The surface covered by this antibody Fv lay on an insertion element protein from Ferroglobus, in the C-terminal half of the chain. It was largely helical, with a short connecting loop, and mixed hydrophobic side chains with polar and charged ones.

Target sequence: MMCPHCKSIKTVKMGCYHTKSGERRQRYKCKNCGRTFVLNPIKPRNYPEEFKEMVVKAVVREGVGVRQASRIFKLSPNTVTAWVREFSKKRPEK

Starting Fv: VH: QVQLQESGPGLVKPSETLSLTCTVSGGSMSGFNYSWIRQPPGKGLEWIGYISYIGYTKYNPSLRSRVTISVDTSKNQFSLKLSSVTAADTAVYYCARRSILDDLPPEERFIWGQGTMVTVSS VL: DIQMTQSPSSLSASVGDRVTITCQASQDIDDNLNWYQQKPGKAPKLLIYDADSLFTGVPSRFSGSGSGTDFTFTISSLQPEDIATYYCQQDFNGRTTFGLGTKVDIK

Backbone model:
């Protein structure tokens, strides 16, 4: 396993953690630079703005929970959370 | 620290409308759902409904025809109106806040008011 | 609508006993289940959220477990101050339903 920071192959597994959706992620520690990392972290994706709006609308307007929206729209819970937070920052309190 | 406080008349006549207000202090209303819950004397807790900070509502089906929940963010308040009350509507009424998101500290996700007793009597 | 079946409706136990209360949901609610304690004349107090997570400041003798439809609340060593009624509450999809409650008394 290659460290994304220093490109060393001297890495070891150091346990797992569970995301809020219950997904298990393997952690690694680089013995060369000492940093920790997760293999293939969740990456931003380019989604049509209309799709993002539909997901946010389901959560904010229709009361769909974050974990339920994740299942329905086949998105990570982190992606749903990020989009809802983005919406909340843009909307001034009336 | 965010606090919720119920207010309104403690006595309501039968057939009239019960009207309560919950005032949110110490924080913004943005990003939360706001609920009303009641408890008749000696009985269990009954969810009445909620309103989102942007005005979307859901109601308990058994009460839906008589319930209106509204929000006024300029006053940091949300309210309950329950029409055509009877003695069966005598209860302690609680307001509560729940975060739409799951990644906040629990003490920010879940907040209850202390409750207010409403008696329906002639 | 989601039905919550809570049992038992009441129990009596001695100080130091392990107490177990169960809730069953009529459909899969994942981990969207909370446990509340209520003492007479007081508002409900959240003890356990998301099925198994301890609320801030709640003693570690309280715990929860389960997912899906079957949930368990446990007091590992009952204390005199634990005399109360306990409620489960499903919190799935914005709608909410409470169990009927379990009254816990000391022998």
């Amino acid at each position: 396993m290659m460290c994304p920071h220093c490109k060393s192959i001297k890495t070891v597994k150091m346990g797992c953690y569970h995301t809020k959706s219950g997904e298990r992620r393997q952690r690694y520690k680089c013995k060369n630079c000492g940093r920790t990392f997760v293999l293939n972290p969740i990456k931003p994706r380019n989604y049509p703005e209309e799709f993002k709006e539909m997901v946010v609308k389901a959560v904010v307007r229709e009361g769909v929970g974050v974990r339920q929206a994740s299942r329905i729209f086949k998105l990570s819970p982190n992606t749903v959370t990020a989009w809802v937070r983005e919406f909340s920052k843009k909307r001034p309190e009336k | 620290q965010v606090q919720l406080q119920e207010s309104g008349p403690g006595l309501v006549k039968p057939s009239e409308t019960l009207s309560l207000t919950c005032t949110v202090s110490g924080g913004s209303m943005s990003g939360f759902n706001y609920s009303w819950i009641r408890q008749p004397p000696g009985k269990g807790l009954e969810w009445i409904g909620y309103i989102s900070y942007i005005g979307y509502t859901k109601y308990n089906p058994s009460l839906r025809s008589r319930v209106t929940i509204s929000v006024d963010t300029s006053k940091n308040q949300f309210s309950l109106k329950l029409s055509s009350v009877t003695a069966a509507d005598t209860a302690v009424y609680y307001c509560a806040r729940r975060s739409i998101l799951d990644d906040l500290p629990p003490e920010e996700r879940f907040i209850w008011g202390q409750g207010t007793m409403v008696t329906v009597s002639s | 609508d989601i039905q919550m079946t809570q049992s038992p409706s009441s129990l009596s136990a001695s100080v130091g006993d392990r107490v177990t209360i169960t809730c069953q949901a009529s459909q899969d609610i994942d981990d969207n289940l909370n446990w509340y304690q209520q003492k007479p004349g007081k508002a409900p107090k959240l003890l356990i959220y998301d099925a198994d997570s301890l609320f801030t400041g709640v003693p570690s003798r309280f715990s929860g477990s389960g997912s899906g439809t079957d949930f368990t609340f446990t007091i590992s060593s009952l204390q005199p101050e634990d005399i109360a009624t306990y409620y489960c509450q499903q919190d799935f999809n914005g709608r909410t339903t409470f169990g009927l409650g379990t009254k816990v008394d000391i022998k």

Every structure and binding outcome here was computed, and none was checked by experiment. Numbering runs sequentially along each chain rather than by an antibody scheme, with binder residues marked heavy or light. Each step was made on the current lead, the best design up to that point, and compared with it.

Heavy I54D made predicted binding stronger. The starting Fv could not be placed reliably on the target, so there were no isoleucine contacts to compare. The new aspartate in CDR-H2 formed a salt bridge with target Arg61 and rested against target Phe87. Pairing a carboxylate with that arginine plausibly helped settle the orientation of the Fv, and this variant became the current lead.

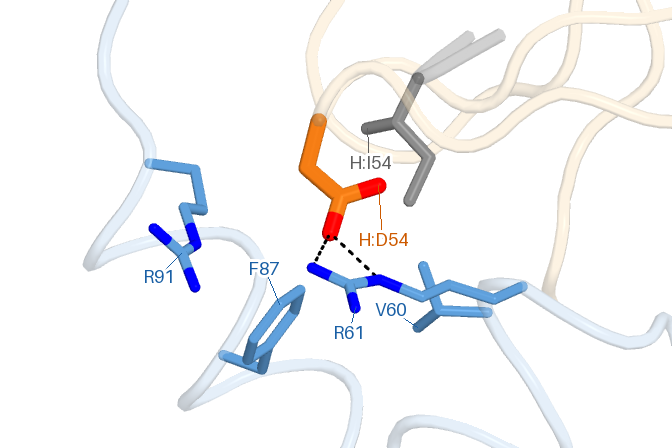
Heavy I54D near target Arg61 and Phe87, with the old side chain in gray, the new one in orange and target residues in blue. Throughout, dashed lines are the polar contacts of just the one model drawn; the discussion ignores those that don't recur across predictions.

The heavy Y56F variant was no different from the current lead in modelled binding. The CDR-H2 tyrosine had lain against target Arg61 and Glu62 and hydrogen-bonded to the glutamate. Phenylalanine kept the packing and lost the hydrogen bond, which suggested that the hydroxyl added little. Tyrosine stayed.

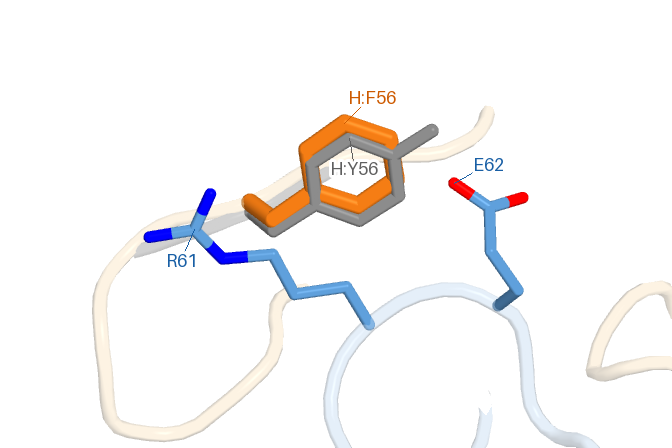
Heavy Y56F beside target Arg61 and Glu62, with the old binder laid onto the new pose.

With light D30N, computed binding appeared unaffected. The CDR-L1 aspartate had only grazed target Arg67 and Arg71, and asparagine grazed just the latter. Such a loosely engaged charge was apparently cheap to remove, and the edit was not kept.

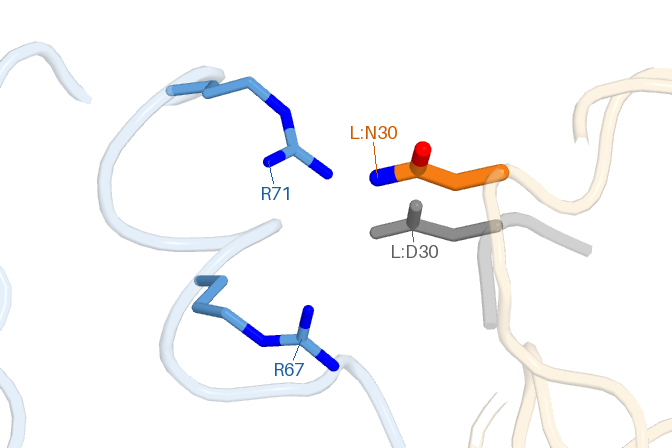
Light D30N near target Arg67 and Arg71.

Heavy G31L made predicted binding much stronger. Glycine in CDR-H1 had scarcely reached target Ser88, whereas leucine packed against it. Meanwhile heavy Tyr53 lost its hydrogen bond to that serine and its packing on target Phe87. Covering more of the helix, or stiffening the loop by replacing glycine, may have outweighed those losses. The edit was carried forward.

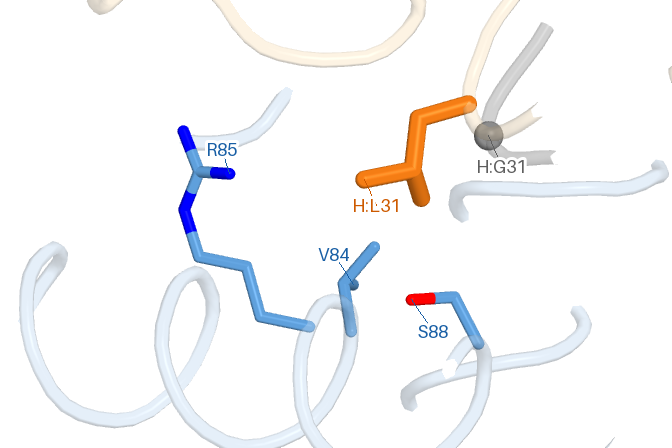
Heavy G31L with target Val84, Arg85 and Ser88.

The heavy S99Y variant was predicted to bind more strongly than the current lead. Serine in CDR-H3 had made no consistent contact, but the longer tyrosine hydrogen-bonded to target Arg85. Heavy Leu101 also gained packing on target Val66, while heavy Lys58 lost a hydrogen bond to the backbone of target Glu62. The benefit may have come from both the added reach and a better seated loop. This became the current lead.

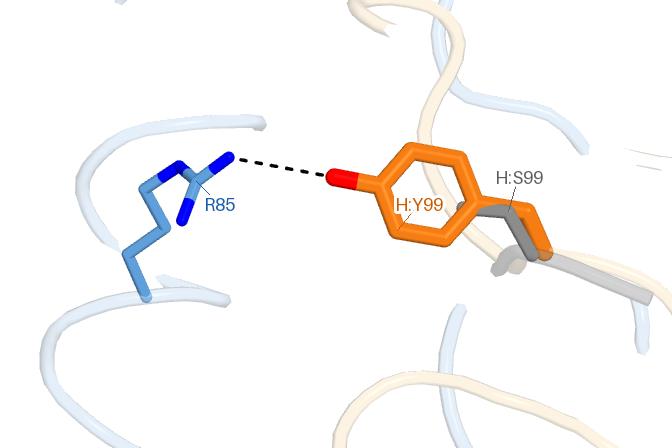
Heavy S99Y beside target Arg85.

In the presence of heavy L101F, modelled binding appeared greatly diminished. The CDR-H3 leucine had nestled among target Val66, Thr81, Val84 and Arg85, and phenylalanine touched the same residues. However, neighbouring heavy Ile100 came away from target Val60, although heavy Tyr53 regained its hydrogen bond to target Ser88. The broad, flat ring probably fitted poorly and shifted the loop. Leucine was retained.

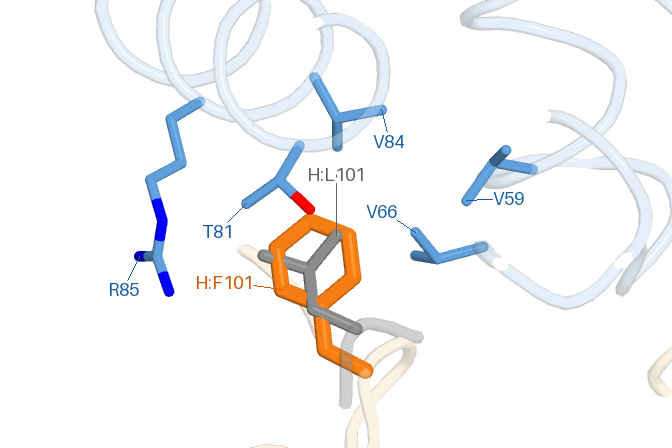
Heavy L101F among target Val59, Val66, Thr81, Val84 and Arg85.

Light G94D made predicted binding weaker. The CDR-L3 glycine had shared a backbone-to-backbone hydrogen bond with target Glu62. Aspartate preserved it and also packed against the glutamate, but that brought like charges together. Repulsion, or the loss of glycine's backbone freedom, could explain the cost, and the edit was dropped.

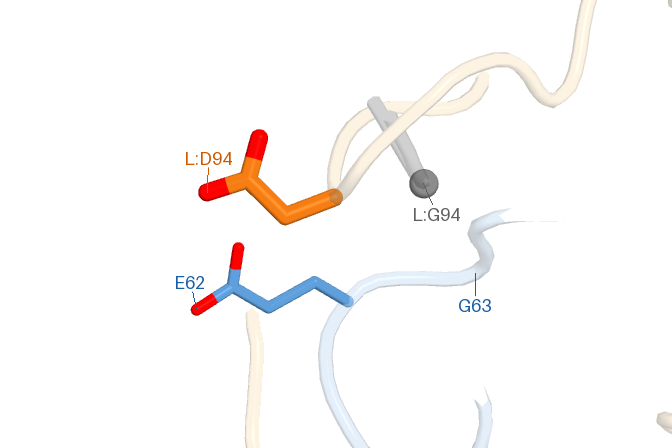
Light G94D next to target Glu62 and Gly63.

The light D31Y variant matched the current lead in computed binding. The CDR-L1 aspartate had formed a salt bridge with target Arg67, while tyrosine lay against that arginine instead. Light Asp50 lost its own bridge to the same residue. Either the ring compensated or those ion pairs were worth little, and aspartate stayed.

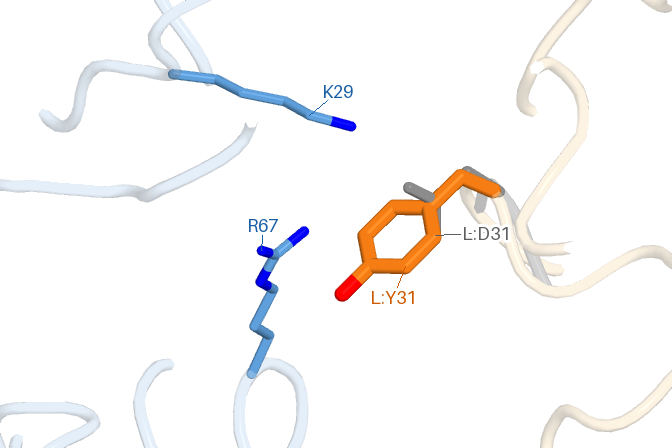
Light D31Y with target Lys29 and Arg67, the old binder superposed on the new pose.

With heavy L31N+N33Q+S52R, predicted binding appeared sharply diminished. Beforehand, heavy Leu31 in CDR-H1 had packed on target Ser88, heavy Asn33 in the same loop had brushed target Val60 and Gly63, and heavy Ser52 in CDR-H2 had sat against target Val60. Afterwards the Fv had no dependable placement. Putting a long, charged arginine against valine was a plausible cause, as was giving up the leucine, but the effects could not be separated. None of these edits was kept.

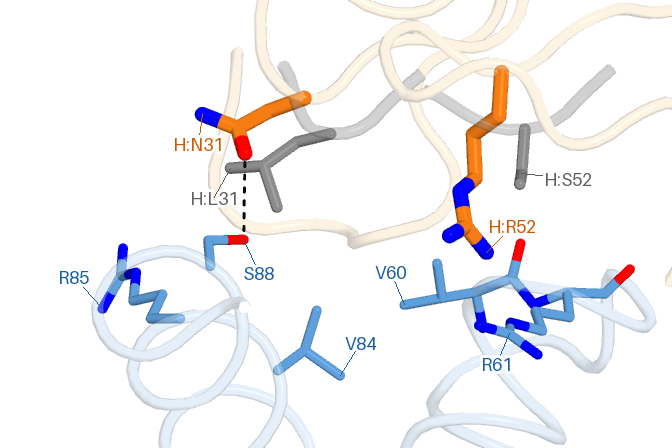
Heavy L31N+S52R with target Val60, Arg61, Val84, Arg85 and Ser88.

Light F92W made no real difference to modelled binding. Phenylalanine in CDR-L3 had leaned on target Gln68, and tryptophan did likewise. The larger ring found no new partner, which was consistent with the flat result. The current lead was unchanged.

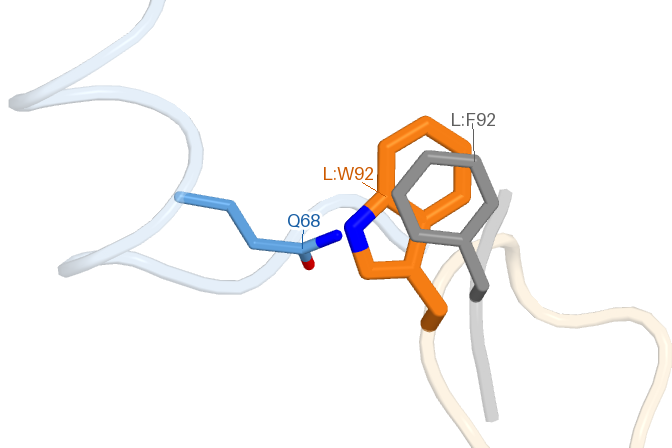
Light F92W beside target Gln68.

The light D31N variant was predicted to bind about as well as the current lead. The CDR-L1 salt bridge to target Arg67 gave way to a glancing contact, and light Asp50 again lost its bridge. Elsewhere, heavy Ser30 gained a hydrogen bond to target Glu93. Since both tyrosine and asparagine were tolerated, the charge at light position 31 seemed dispensable. The edit was not adopted.

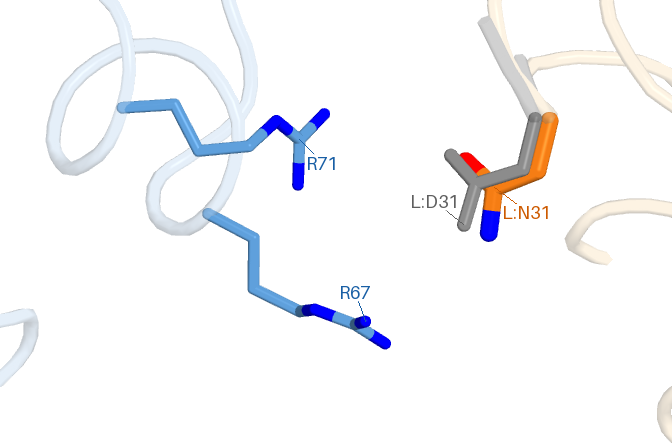
Light D31N near target Arg67 and Arg71.

In the presence of heavy R98E, computed binding appeared unaffected. Neither side chain at this CDR-H3 position held a lasting contact with the target, which probably explained why a charge reversal was tolerated. Hydrogen bonds appeared from heavy Lys58 to the backbone of target Glu62 and from light Asn93 to target Gln68, without net benefit. Arginine remained.

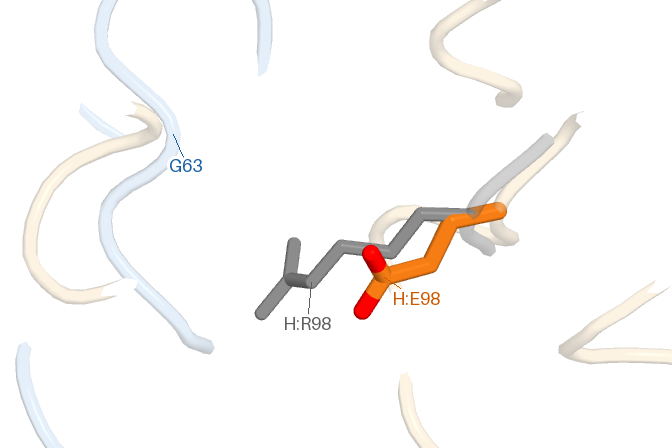
Heavy R98E with target Gly63.

Heavy L101H made predicted binding much weaker. Leucine had fitted against target Val66, Thr81, Val84 and Arg85, but with histidine there was no trustworthy pose to inspect. A polar imidazole would be a poor partner for that largely nonpolar patch. Taken with the phenylalanine result, this suggested a site suited to a branched aliphatic side chain rather than a flat ring. Leucine stayed.

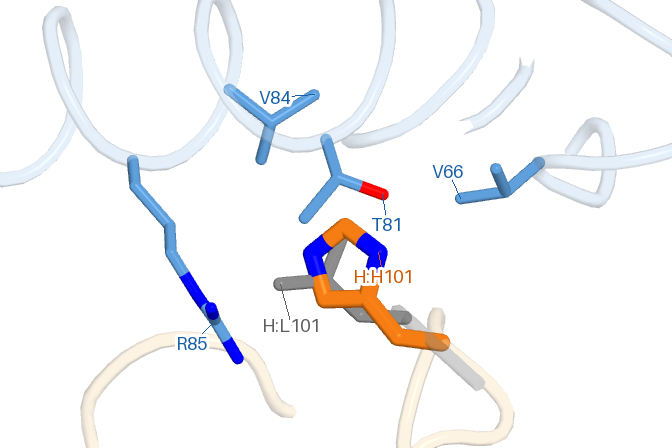
Heavy L101H among target Val66, Thr81, Val84 and Arg85.

The heavy K58R variant was on a par with the current lead in modelled binding. Lysine in CDR-H2 had both packed against target Glu62 and formed a salt bridge with it, while arginine kept only the bridge. Either positive side chain seemed to serve, and lysine was retained.

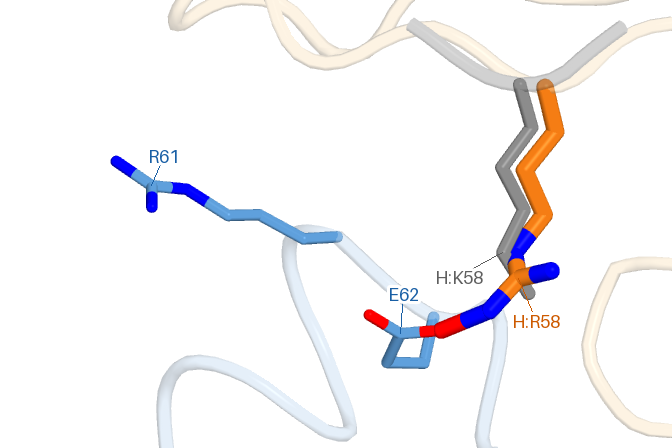
Heavy K58R near target Arg61 and Glu62.

With heavy S30I + light F92H + light N93Y, predicted binding appeared enhanced. Heavy Ser30 in CDR-H1 had lacked a stable contact, and isoleucine just reached target Ser88. In CDR-L3, light Phe92 had packed on target Gln68, which histidine only skimmed. Light Asn93 had brushed target Glu62 and Gly63, whereas tyrosine settled against target Val64 and Gln68. That ring was the most visible addition, but the step could not assign credit to any one edit. All three entered the current lead.

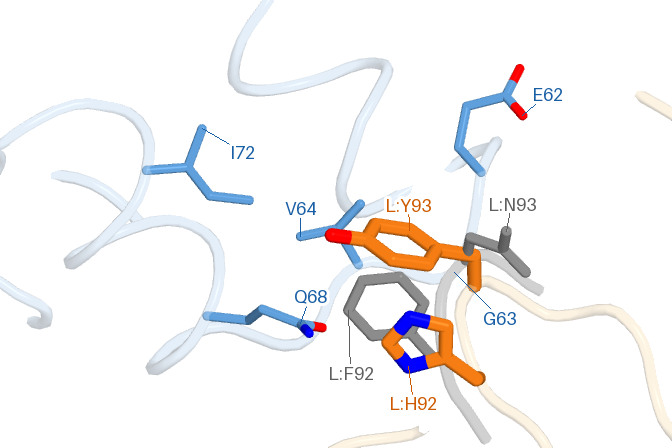
Light F92H+N93Y with target Glu62, Gly63, Val64, Gln68 and Ile72.

Heavy S52Y made computed binding far weaker. Tyrosine contacted target Val60 as serine had, but the surrounding CDR-H2 loop loosened its hold. Heavy Tyr53 lost its packing on target Val60, heavy Asp54 its packing on target Arg61, and heavy Tyr56 its hydrogen bond to target Glu62. The position probably had room only for a small residue, a reading that also fitted the earlier variant with arginine there. Serine was kept.

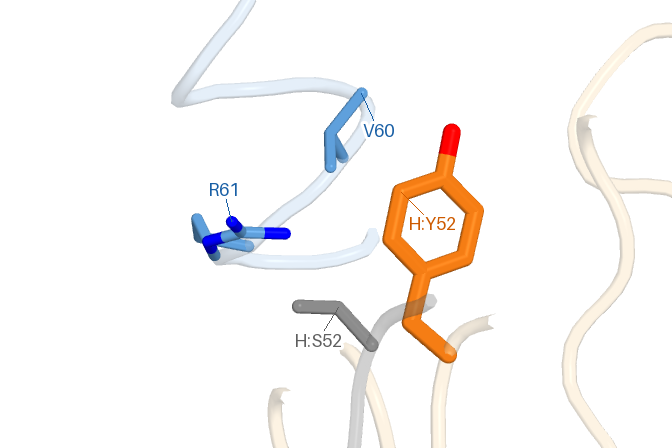
Heavy S52Y beside target Val60 and Arg61.

The light Y93N variant was no different from the current lead in predicted binding. Restoring asparagine exchanged the ring's packing on target Val64 and Gln68 for faint contacts with those residues and with target Glu62 and Gly63. The tyrosine therefore seemed unnecessary for the earlier gain. That pointed toward heavy S30I, light F92H or both, although their sparse contacts did not explain it. With no improvement from the reversal, tyrosine stayed.

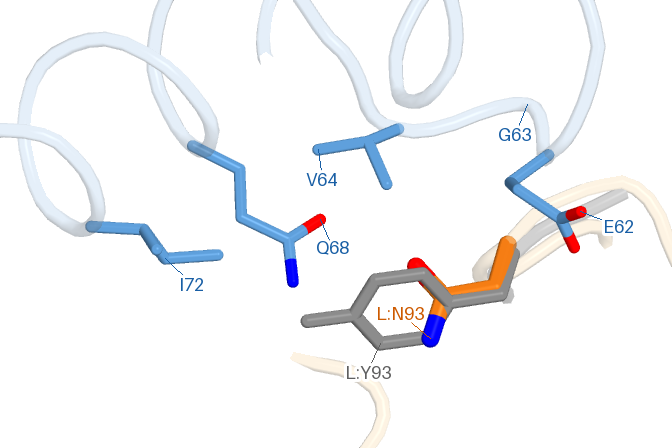
Light Y93N with target Glu62, Gly63, Val64, Gln68 and Ile72.

The best design overall carried heavy S30I+G31L+I54D+S99Y and light F92H+N93Y. It was predicted to bind far better than the starting Fv, through a confidently modelled interface.

Final Fv: VH: QVQLQESGPGLVKPSETLSLTCTVSGGSMILFNYSWIRQPPGKGLEWIGYISYDGYTKYNPSLRSRVTISVDTSKNQFSLKLSSVTAADTAVYYCARRYILDDLPPEERFIWGQGTMVTVSS VL: DIQMTQSPSSLSASVGDRVTITCQASQDIDDNLNWYQQKPGKAPKLLIYDADSLFTGVPSRFSGSGSGTDFTFTISSLQPEDIATYYCQQDHYGRTTFGLGTKVDIK

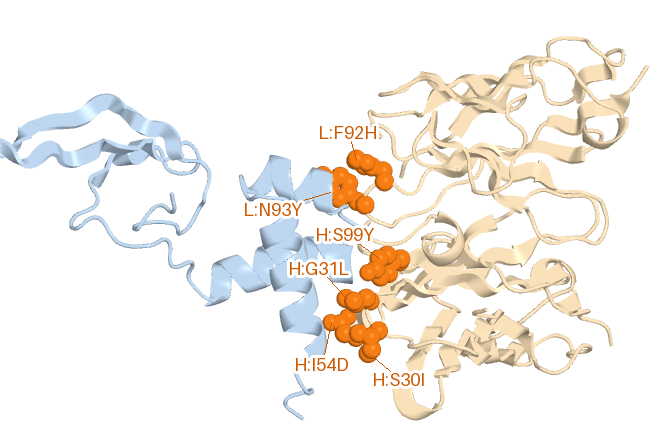
The whole final complex, with the target in pale blue, the binder in pale orange and side chains that differ from the start as orange spheres.

Taken together, the predictions favored an interface carried mainly by the heavy chain. Against target Val60, Arg61 and Glu62, they favored a small residue at heavy 52 and an aspartate at heavy 54 to pair with the arginine. Either tyrosine or phenylalanine served at heavy 56, and either lysine or arginine at heavy 58. Heavy Tyr53 and Ile100 helped cover target Val60, and heavy Tyr50 hydrogen-bonded to the backbone of target Arg61, though none of these was varied. Along the helix from target Thr81 to Ser88, the preference was for leucine at heavy 101, leucine at heavy 31 and a tyrosine at heavy 99 that could reach target Arg85.

Acidic residues met the target's other arginines in the final model: heavy Asp102 and light Asp50 at Arg67, heavy Asp103 at Arg85, and light Asp30 at Arg71. The heavy pair went untested, and removing a charge from CDR-L1 had made little predicted difference in earlier leads. Heavy Ile30 with light His92 and Tyr93 was favored as a set, within which the tyrosine was replaceable. The predictions argued against rings at heavy 101, bulk at heavy 52, and an aspartate in place of light Gly94 beside target Glu62.